# Side-chain replacements in a minibinder for a LytTR-type domain

How can a small helical protein cover a surface where nonpolar side chains lie among charges and exposed backbone groups? Burying the former is generally favorable, while the latter need new partners when they lose their water. This is the problem posed by the strands, loops and helices of the target, an HTH LytTR-type domain-containing protein from Lactobacillales.

Target: MKLLLKEDANIEETMIEVTYKTYDRKLQQLINLVEEKNIDLPGKYQGETHFINMKDVCYIESVDNLTFLYTDQLVFESKEKLYFFEERLLNTSFLRISKNTLLNMDYLKSVSVLPNYKLEAKLLNLEKLVINRHYTKNIKAYLNI

Starting binder: GEEDLSRIEQAELRQRRRRERFLASAGTPRDRNAAQIDPRAYKGEEYEDMERLAQALKRLKEA

The predicted pose of the binder on its target:
Amino acid sequence: MKLLLKEDANIEETMIEVTYKTYDRKLQQLINLVEEKNIDLPGKYQGETHFINMKDVCYIESVDNLTFLYTDQLVFESKEKLYFFEERLLNTSFLRISKNTLLNMDYLKSVSVLPNYKLEAKLLNLEKLVINRHYTKNIKAYLNI
Amino acid sequence: GEEDLSRIEQAELRQRRRRERFLASAGTPRDRNAAQIDPRAYKGEEYEDMERLAQALKRLKEA
Repeated sequence: MKLLLKEDANIEETMIEVTYKTYDRKLQQLINLVEEKNIDLPGKYQGETHFINMKDVCYIESVDNLTFLYTDQLVFESKEKLYFFEERLLNTSFLRISKNTLLNMDYLKSVSVLPNYKLEAKLLNLEKLVINRHYTKNIKAYLNI
Repeated sequence: GEEDLSRIEQAELRQRRRRERFLASAGTPRDRNAAQIDPRAYKGEEYEDMERLAQALKRLKEA
């Protein structure tokens, strides 16, 4: 990837023009940064509907046909299914790590290998989650490997 | 279910217990062993692949 910078004092706004061969994950990440992608997720807390910015959500978990959005401070409930959130968060830092869980990879602090080909994910919000063997392929895709 | 806790309260309790386990394991012998592959669970090529994946994630977070 080559970068060309040109200073022009007459423009009102910085412009980014990208020429590419393949629309890949790196290009999508650049687009998300430039457009400041801002996805708000619906959730209820104490009977009130909130719209939580995706960057504040650590992980999303489905239990007993209800979906819960976990942040550093609060847990929000949603009647939306996990696939609703997965579709809305497509091409973001969110990855499915088990049948019932989407992890925001931006909250991943560290990873260690567990028995039976699982990974233990330590999160910045001081929680541990398990990434199941079947879903490690999603991490490989996220890393473009 | 248990009528003492609503479903949201059960979710809050699950998060609290996950944090308690995180804090309880910090610096323990188990936590150090989790950084190393258990020899009895080791299967060469597959564990090397998992270790490469963990290392790739580590490099991503350090960038």

All structures and outcomes here come from computational prediction, and none is measured in a laboratory. Each mutant is compared with the template, the best design so far. Replacements are always in the binder.

## Y47A

What happens when Y47 in helix 3 is cut back to alanine?

Result: The mutant ranks about the same, and the template is kept. Y47 rests against target V113 and Y117, whereas alanine only grazes Y117. The ring's packing therefore seems dispensable.

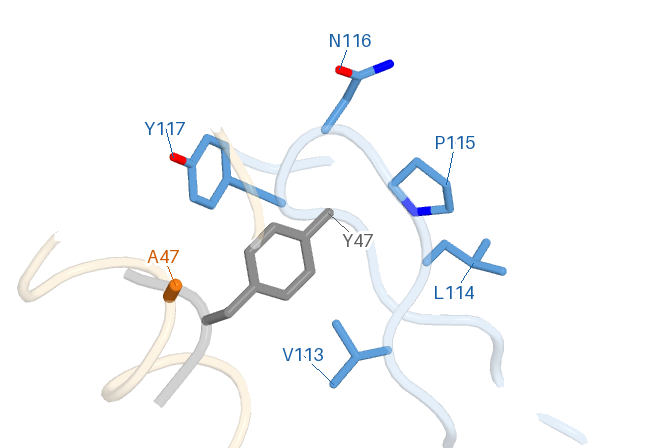
Y47A beside target V113 and Y117, with the old side chain gray, the new one orange and target residues blue. These views use one predicted model apiece and draw its polar contacts as dashes; the text counts only contacts that most of the models share.

## A34R and D49M

How does the binder fare with A34R in the loop and D49M in helix 3?

Result: It ranks worse. In the template, A34 lightly brushes target S112 and V113, and D49 forms a salt bridge with target K140. The mutant cannot be placed reliably, so crowding by arginine and loss of the charge pair both remain possible causes.

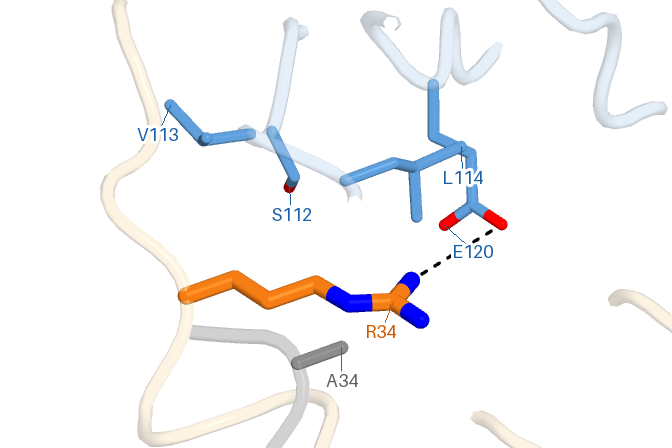
A34R near target S112, V113, L114 and E120.

## R18S and M50R

What follows from pairing R18S in helix 1 with M50R in helix 3?

Result: The pair is computed to be unfavorable. R18 hydrogen-bonds to target Y59, forms a salt bridge with E61 and lies against E127 and L129. Binder M50 sits among target V113, Y117, L119 and T136. The new pose is uncertain, but serine probably cannot reach arginine's partners, and a charge may suit methionine's largely nonpolar patch poorly.

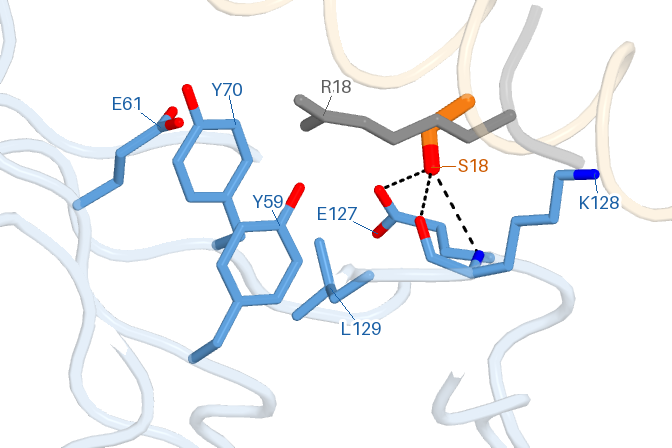
R18S with target Y59, E61, E127 and L129.

## R14M

Can methionine stand in for R14 in helix 1?

Result: R14M ranks far worse. Arginine pairs with target E61 while touching V63, and no dependable pose emerges without it. Methionine is also long and flexible, which suggests that the missing positive charge is what matters.

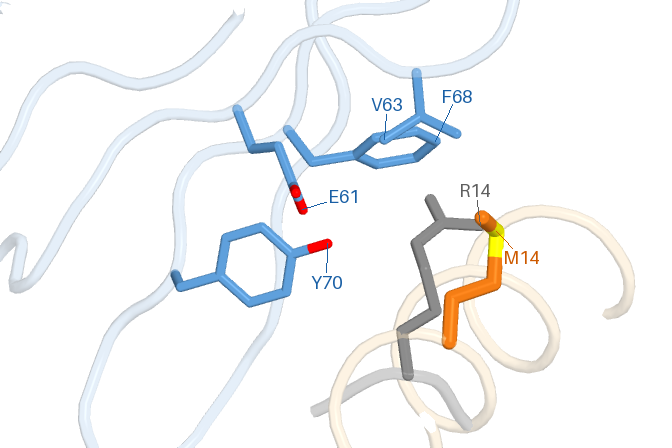
R14M with target E61, V63, F68 and Y70.

## A11M and R18D

What do A11M and R18D do together in helix 1?

Result: The mutant comes out far behind in the prediction, with no trustworthy placement. A11 lies against target F68, where methionine may lack room. Aspartate at 18 would face target E61 with a like charge, plausibly turning attraction into repulsion. The two effects cannot be separated.

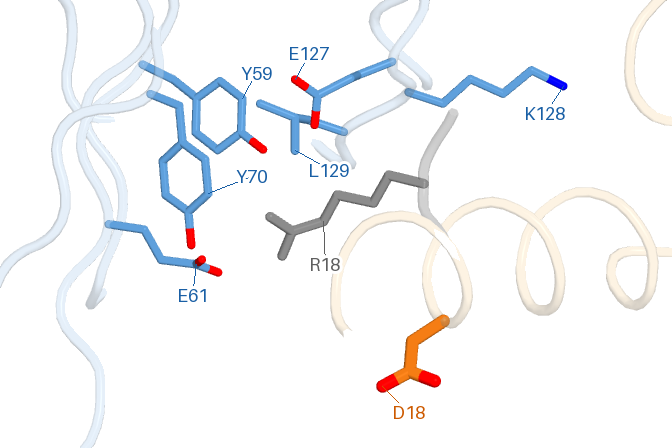
R18D overlaid on the template's pose, near target Y59, E61 and E127.

## F22H, E46D and M50Q

How does F22H in helix 1 combine with E46D and M50Q in helix 3?

Result: The combination ranks far worse. F22 lies across target K122, L126, E127 and K128, while binder E46 hydrogen-bonds to target Y117 and pairs with R133. Histidine and glutamine make two packing positions more polar, and aspartate shortens the acid's reach. Any of these could contribute, since the mutant's contacts are unresolved.

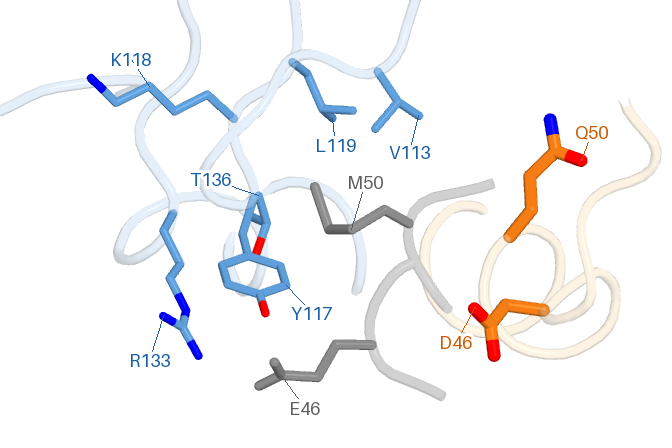
M50Q and E46D overlaid on the template's pose, near target Y117, L119, R133 and T136.

## R19L

What is the effect of leucine in place of R19 in helix 1?

Result: R19L is computed to be strongly unfavorable. R19 forms a salt bridge with target D72, hydrogen-bonds to the backbones of D72 and N125, and leans on L126 and E127. Leucine's side chain can make none of those polar links, which may explain why the model finds no convincing pose.

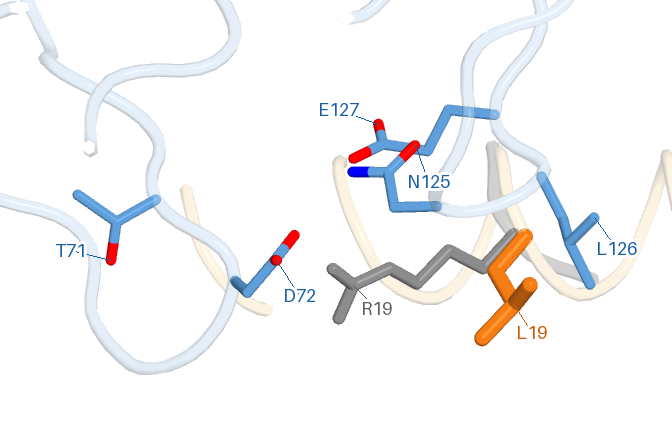
R19L with target D72, N125, L126 and E127.

## F22K, D31G and D49P

What happens with one replacement in each helix: F22K, D31G and D49P?

Result: The mutant ranks worse, and its position on the target is unclear. Lysine at 22 would sit near target K122 and K128, while the other replacements remove the acids that pair with target K122 and K140. Glycine and proline also tend to destabilize helices, so several explanations fit.

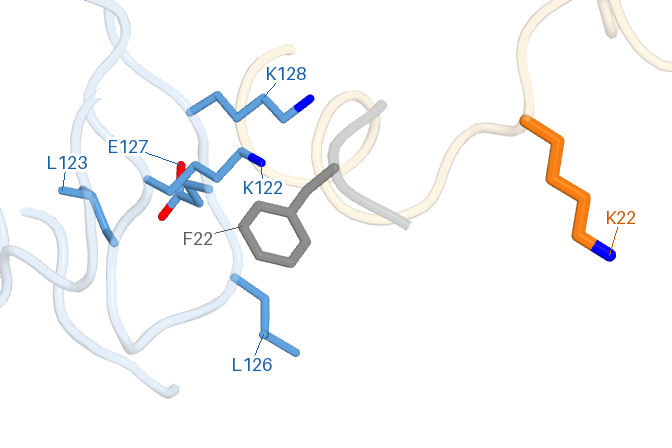
F22K overlaid on the template's pose, near target K122, L126 and K128.

## R19Y

How does tyrosine serve at position 19 of helix 1?

Result: R19Y ranks far worse and yields no reliable complex. Tyrosine can donate a hydrogen bond, but it offers target D72 no positive charge. Taken with leucine, this suggests that the site depends on arginine's charge and multiple donors.

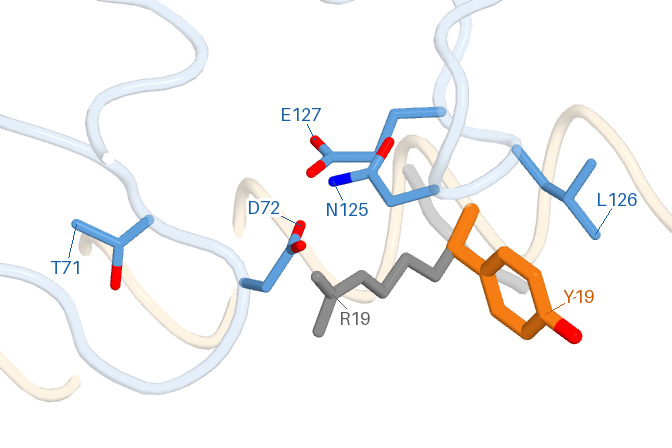
R19Y with target T71, D72 and N125.

## I37V

Does trimming a methyl group from the loop with I37V matter?

Result: The mutant ranks better and becomes the template. I37 has no lasting contact, whereas valine settles against target L114. The backbone of binder K43 gains a hydrogen bond to target Y117, and binder A54 meets target V111, although binder K61 loses its bond to the backbone of target L108. The smaller residue may let the loop seat more closely.

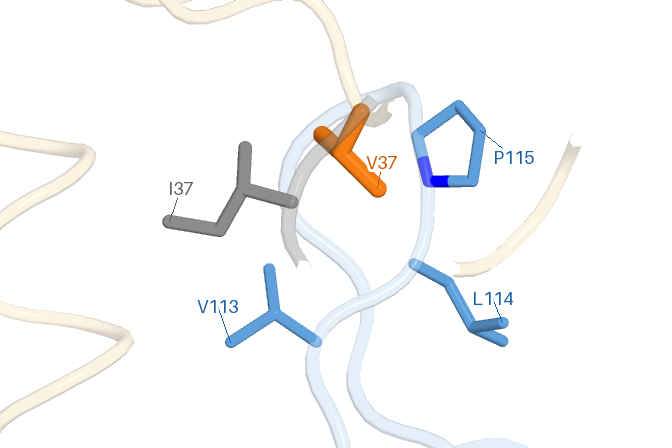
I37V with target V113, L114 and P115.

## R19L alongside V37

How does R19L in helix 1 fare when the template carries V37?

Result: It again comes out far behind in the prediction, without a credible pose. The altered loop apparently cannot make up for arginine's links to target D72 and N125.

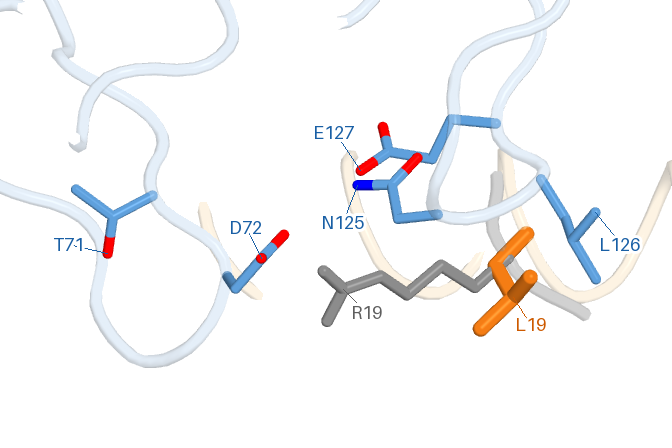
R19L beside target T71, D72, N125 and L126.

## R7M and F22N

What do R7M and F22N bring to helix 1?

Result: The mutant ranks worse. M7 keeps arginine's contact with target L66 and adds D64. Binder N22 hydrogen-bonds to the backbone of target L126, but gives up phenylalanine's packing against K122 and E127. Binder S25 also loses its bond to target K128, and binder Y42 trades target Y117 for L114 and P115. The new hydrogen bond may not repay these losses, though neither replacement is tested alone.

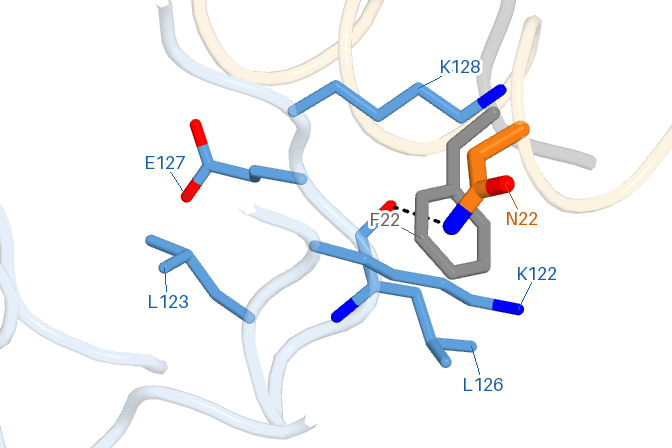
F22N with target K122, L126, E127 and K128.

## A35F and A41S

What happens when two loop alanines change, through A35F and A41S?

Result: The mutant ranks far better, and both replacements enter the template. A35 has no steady partner, but F35 lies against target S110 and V111 and makes a backbone-to-backbone hydrogen bond with V111. Binder R30 also gains contact with target S112 and L114. Meanwhile, binder positions 41 and 43 lose their backbone bonds to target Y117, and binder Y47 and M50 leave target V113. Anchoring the loop to a target strand is a plausible source of the gain, but the outcome belongs to the pair.

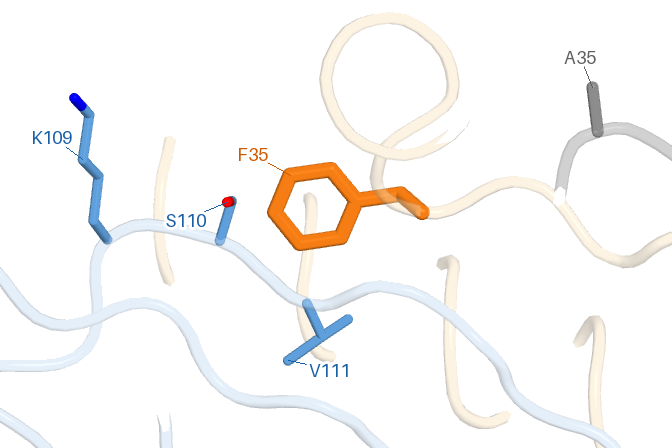
A35F near target K109, S110 and V111, with the old binder overlaid on the new pose.

## R7P, R21E and S41L

How do R7P and R21E in helix 1 combine with S41L in the loop?

Result: The mutant comes out ahead in the prediction, and all three are carried forward. L41 reaches target P115, where serine has no persistent contact. Binder P7 still touches target L66, and E21, like the arginine before it, only skims target K128. Binder R30 gains a salt bridge with target E120. That bridge and the new nonpolar contact may both help, but no single replacement can be credited.

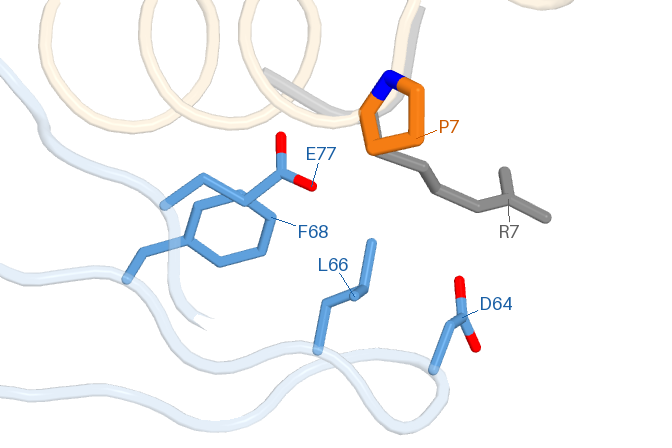
R7P with target D64, L66, F68 and E77.

## A34L and M50I

What comes of A34L in the loop together with M50I in helix 3?

Result: The pair is computed to be strongly unfavorable. L34 contacts target S110, which alanine hardly reaches, but the binder shifts: position 50 leaves target Y117 for K26, and binder R30 loses target S112 and L114. Extra bulk at 34 or branching near the backbone at 50 may fit the original arrangement poorly.

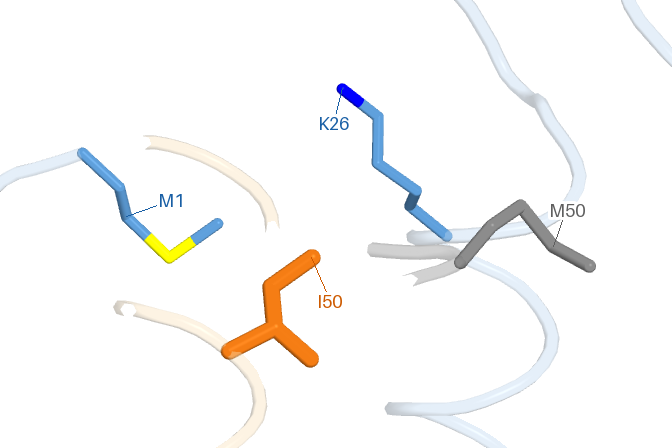
M50I near target M1 and K26, with the old binder overlaid on the new pose.

## F22Y and E46Q

What is the effect of F22Y in helix 1 with E46Q in helix 3?

Result: The mutant ranks worse. Y22 retains the ring's packing and adds a hydrogen bond to target K109, but binder Q46 lacks glutamate's hold on target Y117. The pose moves, and binder R30 loses its bonds to target S112 and E120. Either replacement could drive the rearrangement.

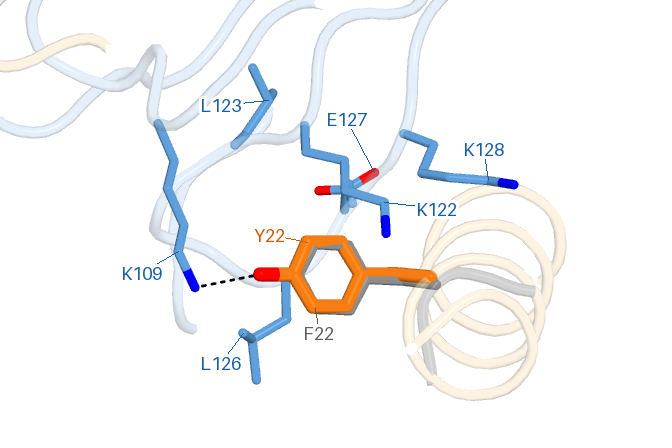
F22Y with target K109, K122, L126 and K128.

## Y42F and E46F

How does the binder respond to Y42F in the loop and E46F in helix 3?

Result: It comes out behind in the prediction. Y42 hydrogen-bonds to the backbones of target L114, N116 and Y117, and binder E46 also bonds to Y117. Phenylalanine side chains cannot do this. In the shifted pose, F42 meets target K26 and Q29, and F46 meets target M1 and K26. The lost polar groups may help hold this region in place.

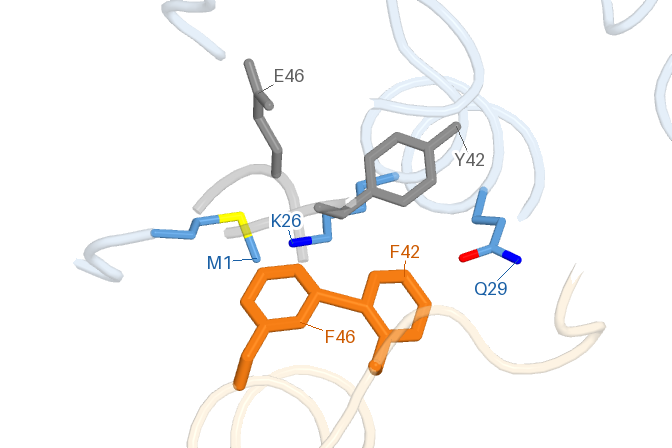
Y42F and E46F near target M1, K26 and Q29, with the old binder overlaid on the new pose.

## The resulting design

The best design carries R7P, R21E, A35F, I37V and A41L (by way of serine). It ranks far better than the start, and its interface is predicted with confidence.

Final binder: GEEDLSPIEQAELRQRRRREEFLASAGTPRDRNAFQVDPRLYKGEEYEDMERLAQALKRLKEA

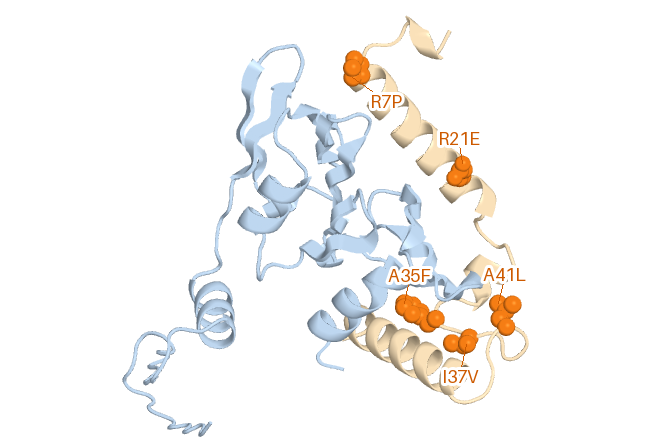
The final complex, with the target pale blue, the binder pale orange and side chains that differ from the start as orange spheres.

## What this target wants from a binder

On binder helix 1, the predictions most clearly favor arginine at 14, facing target E61, and at 19, facing target D72 and nearby backbone. The uncharged replacements tried at these positions rank far worse. Combined mutants also point, less firmly, to keeping R18, a small residue at 11 and phenylalanine at 22.

In the binder's loop, the predictions favor valine over isoleucine at 37, although its contact with target L114 does not persist in the final model. The favored combinations put an aromatic ring at 35 against target S110 and V111 and leucine at 41 against target P115, and they keep the hydroxyl of binder Y42.

On helix 3, the favored designs retain acids at 46 and 49, for target Y117 and K140, and methionine at 50, though none is varied alone. Binder L53, L57 and L60, never varied, cover nonpolar target residues including I139 and L143, while the ring of binder Y47 appears optional. The predictions argue against removing charge partners, placing like charges together, or accepting a new local contact that comes with a displaced interface.